Side-chain replacements in a minibinder against caspase 10

The target was caspase 10, with this sequence: MSFQGQNCIPSSFANDSENFRRRLLAIDSQLGDKEVEQLKFLCQDFISQKKLEKSSSALDVFDHLMAKELLSEQDPFFLAELLYTMKQHLLLKYLSYRKEQVRSLLPTLKKLSPFRNLLYELSESIDTDILKEMSFIVKESLPKVQLETVSSNV

The starting binder was: GKDYQEKMMKMIEIFKEIIDLALKVIDALSDVNDAKRRRRKKKLEKIRKILRKLREYLEEEEKRERRQ

Here is the predicted structure of the unmutated complex.
Amino acid sequence: MSFQGQNCIPSSFANDSENFRRRLLAIDSQLGDKEVEQLKFLCQDFISQKKLEKSSSALDVFDHLMAKELLSEQDPFFLAELLYTMKQHLLLKYLSYRKEQVRSLLPTLKKLSPFRNLLYELSESIDTDILKEMSFIVKESLPKVQLETVSSNV
Amino acid sequence: GKDYQEKMMKMIEIFKEIIDLALKVIDALSDVNDAKRRRRKKKLEKIRKILRKLREYLEEEEKRERRQ
Repeated sequence: MSFQGQNCIPSSFANDSENFRRRLLAIDSQLGDKEVEQLKFLCQDFISQKKLEKSSSALDVFDHLMAKELLSEQDPFFLAELLYTMKQHLLLKYLSYRKEQVRSLLPTLKKLSPFRNLLYELSESIDTDILKEMSFIVKESLPKVQLETVSSNV
Repeated sequence: GKDYQEKMMKMIEIFKEIIDLALKVIDALSDVNDAKRRRRKKKLEKIRKILRKLREYLEEEEKRERRQ
């Protein structure tokens, strides 16, 4: 009268996942706040904004990617793509990739849209000096009333 | 539906206007020719190329939305 066969799951299948998670920990240890924000920016098409706002570390992002089956030991390439895009080439070794391997596989396996890649390149190309100069020029083009309205919504 | 497509087309148009403004700003920064900005000429041209590619992407997306 009891349903006991459904509770048997072999724990030995978890060991490869634990080793993979330790490699993800090693990657996370090398990523600071700037890199976490870069990672969150690149993942906007895959992880909801609500979940990204709650994510404060790369581990939080990795958990979301695994939950959506975009990251696993059997298929870690999306994380390799993210690291490659961020120019974190030294971290690819934790996924057993070389930079050249990722580059050759990207045409076939990439998941980041061309639009997302271009936006990322744009954000990385605009430094604080350029941003200040752009902001100065834009103030001439925007009505003063509109600028004050936007500021007051903060 | 029709409301969804209208909202998407409005969003695409807003992005195109922002990109067009950014391109005008980059042109203005590029016209200033002094020693301070010579090193940044390559960076400004890179930014211009990225903005143009973004605009091309949005034009193709607009065409796809009009076909639906």

All structures, and all verdicts on whether a replacement strengthened, weakened or preserved binding, were computed rather than measured.

The first variant changed Leu44 to Met in the binder's second helix, and the predicted call was worse binding. Leu44 had only grazed target Ile130, whereas Met44 packed against it. Elsewhere, however, the salt bridge between binder Arg37 and target Glu133 disappeared, which may have cost more than the new packing was worth. The starting design remained the reference, the best design so far and the basis for the next variant.

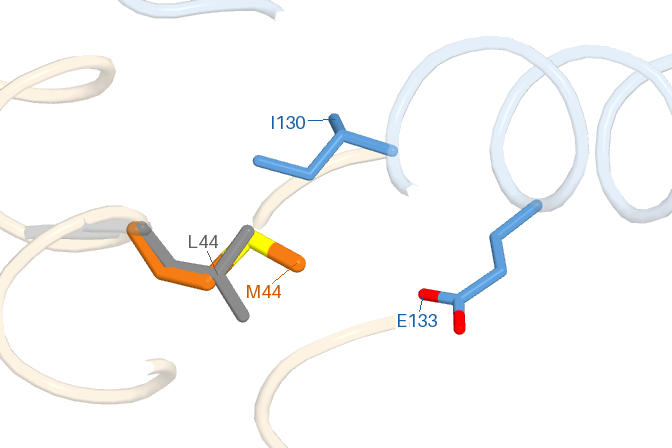
Leu44 to Met near target Ile130 and Glu133, with the old binder laid onto the new pose, the old side chain in gray, the new one in orange and target residues in blue. Dashes in these pictures mark polar contacts in a single prediction; the text follows the consensus of the predictions, so the two can differ.

When Leu51 to Met and Leu54 to Ala were introduced together into the second helix, binding was predicted to weaken greatly. Leu51 had rested on target Leu122, and Leu54 on target Phe115, Leu118 and Leu119. The variant could not be placed reliably on the target. Alanine would leave much of that hydrophobic patch uncovered and methionine is more flexible than leucine, so either or both could have been responsible. Neither was kept.

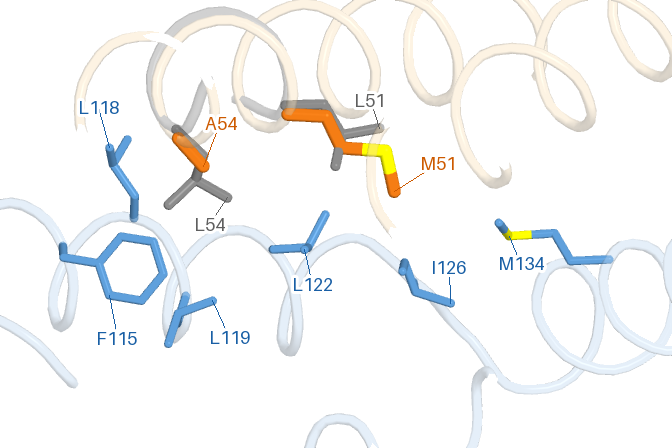
Leu51 to Met and Leu54 to Ala, with target Phe115, Leu118, Leu119 and Leu122.

Ile50 to Leu, also in the second helix, gave essentially no change in predicted binding. Ile50 had touched target Leu118, Glu121 and Leu122. Leucine let go of Leu118 but held the others, while binder Phe15 picked up a contact with target Phe115. The position seemed to tolerate a differently branched side chain of the same size, and the reference kept Ile50.

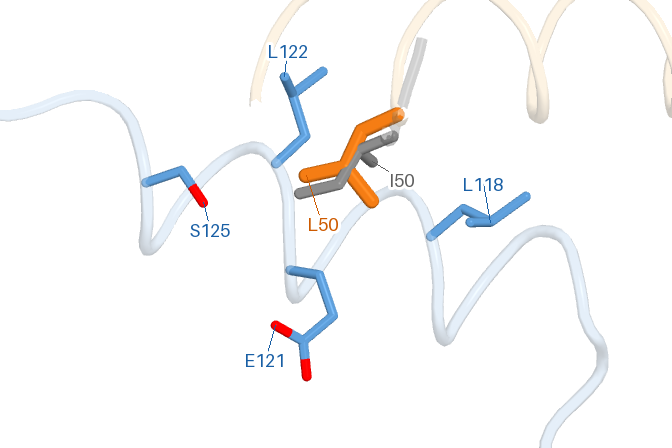
Ile50 to Leu, with target Leu118, Glu121, Leu122 and Ser125.

Leu51 to Arg left the binder's modelled hold on the target far looser than that of the reference. Leucine had made a nonpolar contact with target Leu122, and with arginine no trustworthy bound arrangement emerged. A long, charged side chain is costly to bury against a leucine, which is a likely reason. The variant was discarded.

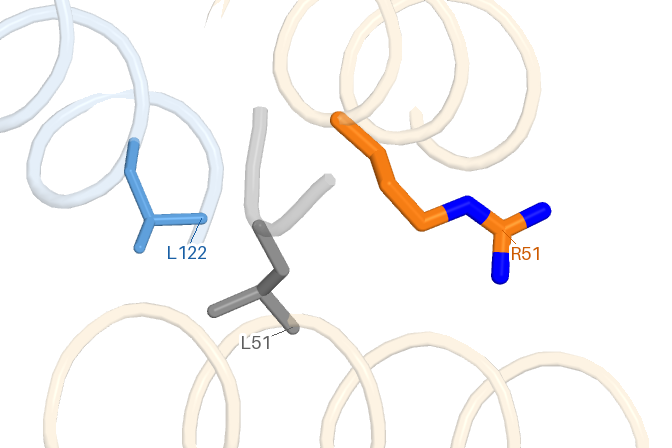
Leu51 to Arg, with target Leu122.

Per the model, Arg37 to Lys, in the loop between the binder's helices, probably impaired recognition of the target. Arg37 had formed a salt bridge with target Glu133, but Lys37 found no lasting partner. The charge was unchanged, so the shorter reach of lysine may have cost a bridge that was useful in this background. Arg37 was retained.

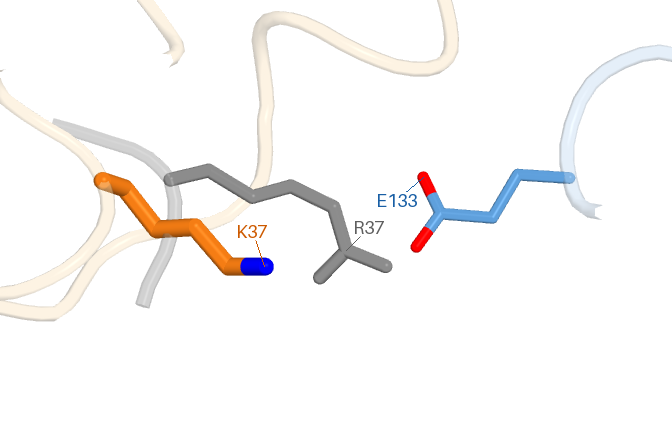
Arg37 to Lys, with target Glu133.

For Phe15 to Tyr, in the binder's first helix, the computed call was better binding. The replacement added a hydroxyl to the aromatic ring, but neither Phe15 in the reference nor Tyr15 in the variant touched the target consistently, so the contacts did not explain the gain. This variant became the reference, and Tyr15 was carried forward.

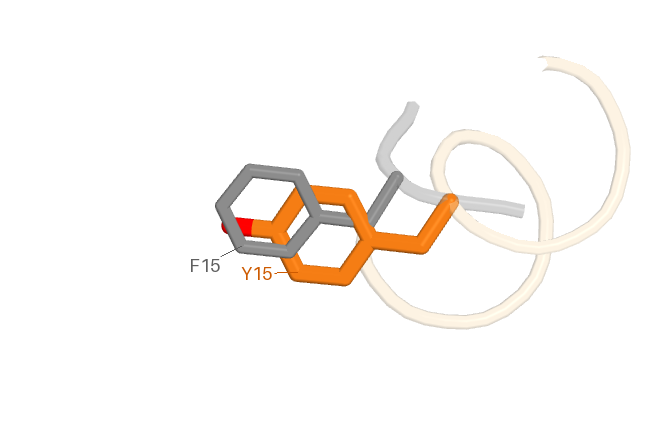
Phe15 to Tyr, with no target residue close enough to be drawn.

With Ile47 to Phe introduced into the second helix, binding was expected to weaken sharply. Ile47 had sat against target Ser125, Ile126 and Ile130, where a short loop joins two target helices. The phenylalanine variant yielded no dependable complex to inspect. Both residues are hydrophobic, so the trouble was presumably a ring too large and rigid for the space. Ile47 stayed.

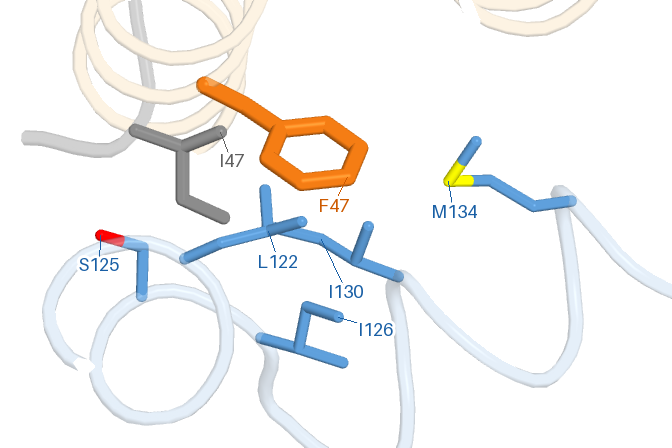
Ile47 to Phe, with target Leu122, Ser125, Ile126, Ile130 and Met134.

Val25 to Ile, in the first helix, made no real difference to predicted binding. Val25 had packed against target Met134 and Ile137, and isoleucine, one carbon larger, also reached target Val138. At the same time, binder Ile26 lost its contact with target Met134. The gain and the loss may have offset each other, and the reference was unchanged.

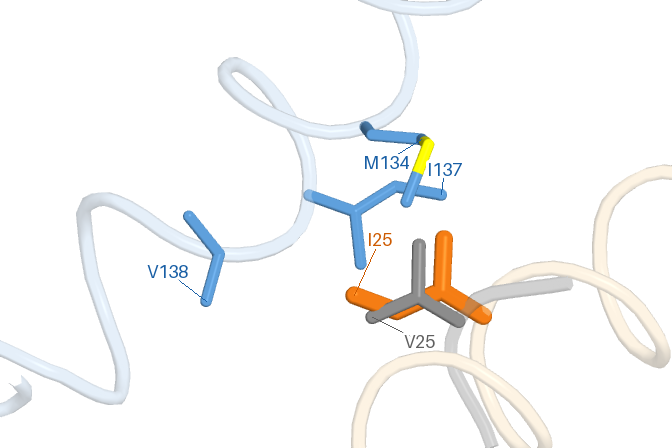
Val25 to Ile, with target Met134, Ile137 and Val138.

Arg40 to Gly together with Leu54 to Gln, both in the second helix, left the predicted hold much looser than in the reference. Arg40 had paired with target Glu133, and Leu54 had covered target Phe115, Leu118 and Leu119. How the variant would sit on the target was uncertain. Glycine removes the charge and tends to destabilize helices, while glutamine brings a polar amide to a greasy patch. Their effects could not be separated, and both were dropped.

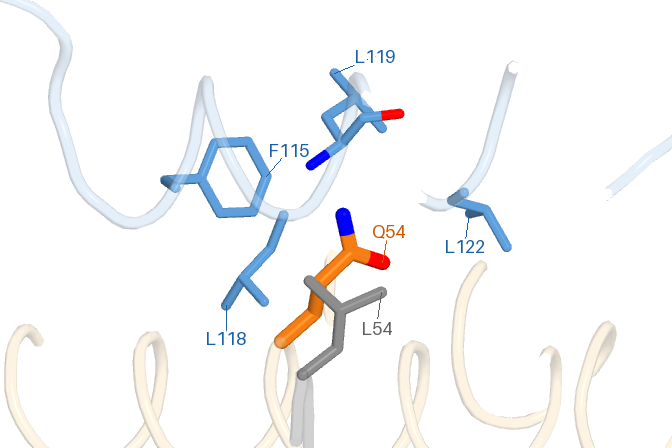
Leu54 to Gln, with target Phe115, Leu118, Leu119 and Leu122.

According to the model, Arg40 to Lys probably left recognition of the target intact. Lys40 formed a salt bridge with target Glu133 just as Arg40 had, which suggested that either positive side chain could reach the carboxylate from this part of the helix. With no clear advantage either way, the reference kept Arg40.

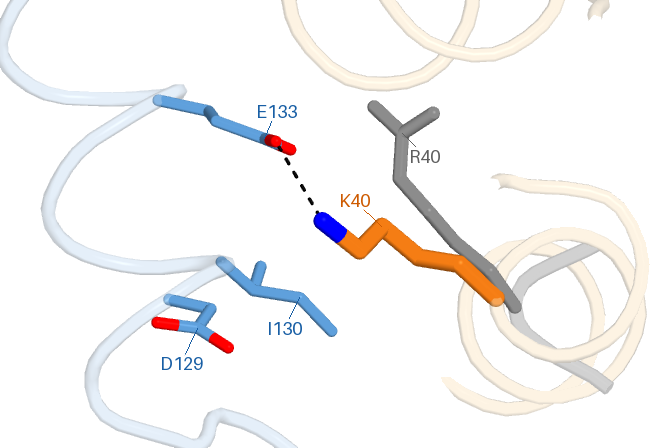
Arg40 to Lys, with target Asp129, Ile130 and Glu133.

For Ile47 to Val, the predicted call was worse binding. Valine still touched target Ser125 and Ile126 but no longer reached target Ile130. It branches like isoleucine and is one carbon smaller, so it probably underfilled the site. Taken with the phenylalanine result, this pointed to a narrow size preference, and the replacement was not kept.

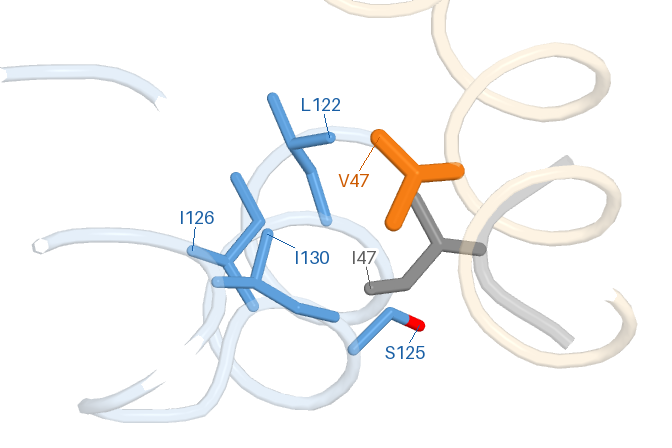
Ile47 to Val, with target Leu122, Ser125, Ile126 and Ile130.

When Arg37 to Ser in the loop and Arg52 to Gln in the second helix were introduced together, binding was predicted to improve. Neither position had a persistent contact with the target before or after. In this reference Arg37 no longer held its salt bridge with target Glu133, so, unlike in the Lys37 variant, there was no bridge to lose. The pair lowered the binder's positive charge, but the contacts did not account for the gain, and neither replacement could be credited alone. Both joined Tyr15 in the new reference.

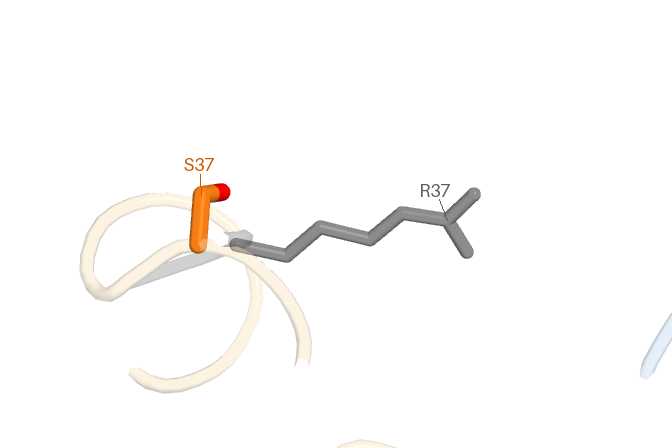
Arg37 to Ser, with no target residue near enough to be drawn.

Lys53 to Arg, in the second helix, produced a binder of about the same computed strength. Both side chains leaned on target Leu118. A leucine offers no charge to pair with, so the contact probably relied on the hydrocarbon stem that lysine and arginine share. The reference kept Lys53.

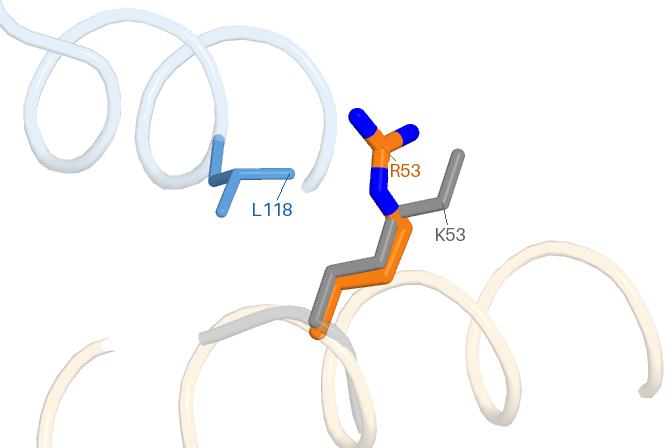
Lys53 to Arg, with target Leu118.

Ile47 to Leu left the modelled grip on the target looser than that of the reference. Leucine still met target Ser125, Ile126 and Ile130, and binder Ile18 gained a contact with target Val150. However, binder Ile26 came away from target Met134, and binder Leu44 lost the packing against target Ile130 that it had in this reference. Moving the branch point may have shifted the surrounding fit, implying that shape mattered here as well as size. Ile47 was retained.

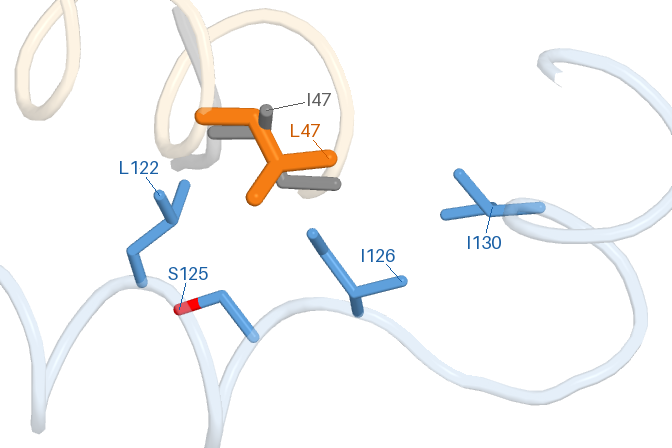
Ile47 to Leu, with target Leu122, Ser125, Ile126 and Ile130.

Val25 to Ile was tried again, now alongside Ser37 and Gln52, and per the model it probably left recognition as it was. Ile25 again added target Val138 to the contacts with target Met134 and Ile137, this time with no loss at binder Ile26. The extra contact therefore seemed to be worth little in itself, and Val25 stayed.

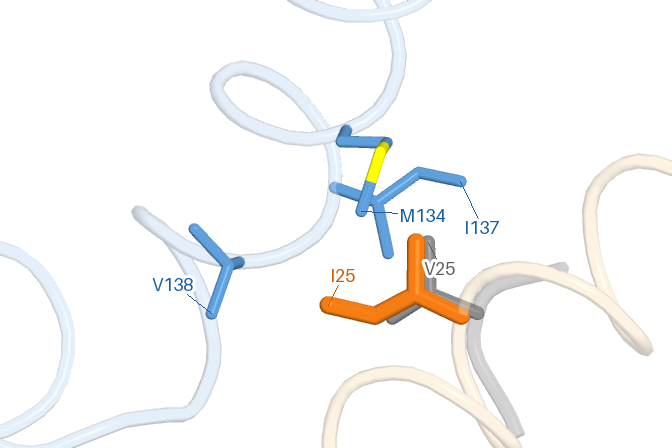
Val25 to Ile, with target Met134, Ile137 and Val138.

For Leu29 to Tyr in the first helix combined with Leu54 to Met in the second, the computed call was worse binding. Tyr29 kept the leucine's contacts with target Glu133, Met134 and Ile137, added target Ile130, and hydrogen-bonded to Glu133. Met54 kept target Phe115, Leu118 and Leu119 and added target Leu122. The contacts alone thus did not explain the result. Crowding by the ring or the cost of ordering a flexible methionine could have contributed, but neither replacement was tested alone. The pair was dropped.

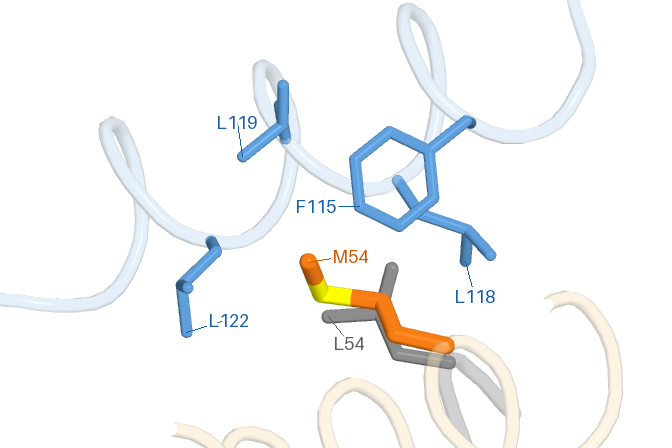
Leu54 to Met, with target Phe115, Leu118, Leu119 and Leu122.

With Val25 to Tyr and Arg40 to Asn both introduced, binding was expected to weaken. Tyr25 still packed against target Met134 and Ile137, and it also touched and hydrogen-bonded to target Glu133. The short, neutral Asn40 lost the salt bridge to that glutamate, and binder Ile26 lost target Met134. A hydrogen bond may have been a poor substitute for the charge pair, although the tyrosine's bulk could also have been at fault. Neither replacement was carried forward.

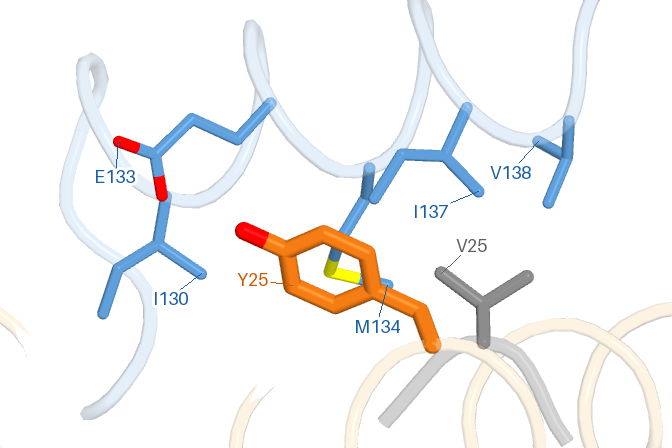
Val25 to Tyr, with target Ile130, Glu133, Met134, Ile137 and Val138.

Arg40 to Lys, repeated on the reference that now carried Ser37 and Gln52, gave a better predicted binder. Lysine preserved the salt bridge with target Glu133, so the contacts did not show why. The same replacement had been neutral earlier, which suggested that its value depended on the surrounding sequence, though variation between predictions could also have played a part. This variant became the reference.

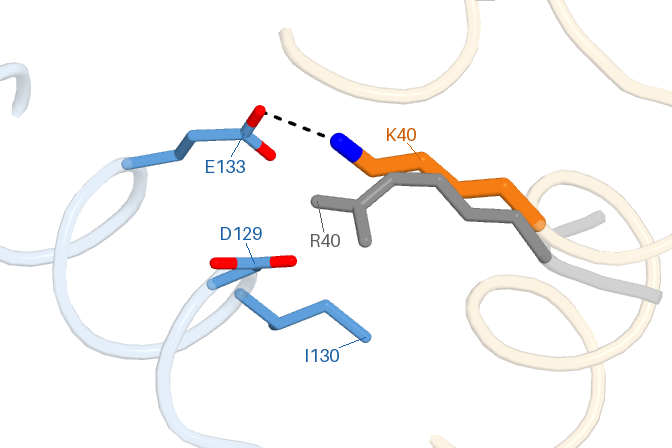
Arg40 to Lys, with target Asp129, Ile130 and Glu133.

The best design overall carried Phe15 to Tyr, Arg37 to Ser, Arg40 to Lys and Arg52 to Gln. It was predicted to bind far better than the starting design, and its interface was modelled with confidence. Its sequence was: GKDYQEKMMKMIEIYKEIIDLALKVIDALSDVNDAKSRRKKKKLEKIRKILQKLREYLEEEEKRERRQ

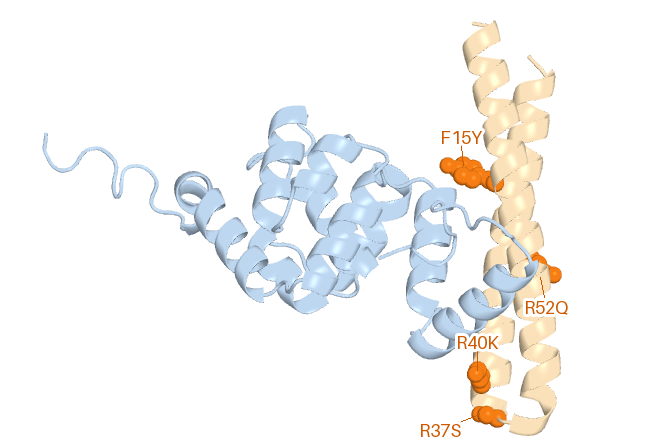
The whole final complex, with the target in pale blue, the binder in pale orange and the side chains that differ from the start as orange spheres.

Against this target, the predictions favored a closely fitted hydrophobic face on the binder's second helix. Binder position 47, facing target Ser125, Ile126 and Ile130, preferred isoleucine over valine, leucine and especially phenylalanine. Leucine was favored at binder position 51, against target Leu122, and at 54, against target Phe115, Leu118 and Leu119, although 54 was only ever replaced along with another position. Binder position 50 accepted isoleucine or leucine, and 53 accepted lysine or arginine. Binder Leu44, against target Ile130, fared better than methionine. Binder Tyr57 and Leu58 covered the area around target Phe115 and were never varied.

On the first helix, binder Val25, Ile26 and Leu29 covered the patch around target Met134 and Ile137, with valine or isoleucine serving equally at 25, and binder Leu21 met target Leu142. Beside the hydrophobic face, the favored design paired binder Lys40 with target Glu133 and binder Lys43, which was not varied, with target Asp127.

The predictions argued against a charge at binder position 51 and against changing the size or branching at 47. Less directly, from paired replacements, they disfavored a small or polar residue at 54, loss of the positive charge at 40, and tyrosine at 25 or 29. Extra contacts were no guarantee of better predicted binding. The gains came from variants that left the hydrophobic face alone and either changed residues with no lasting target contact or exchanged one positive side chain for another while keeping its salt bridge.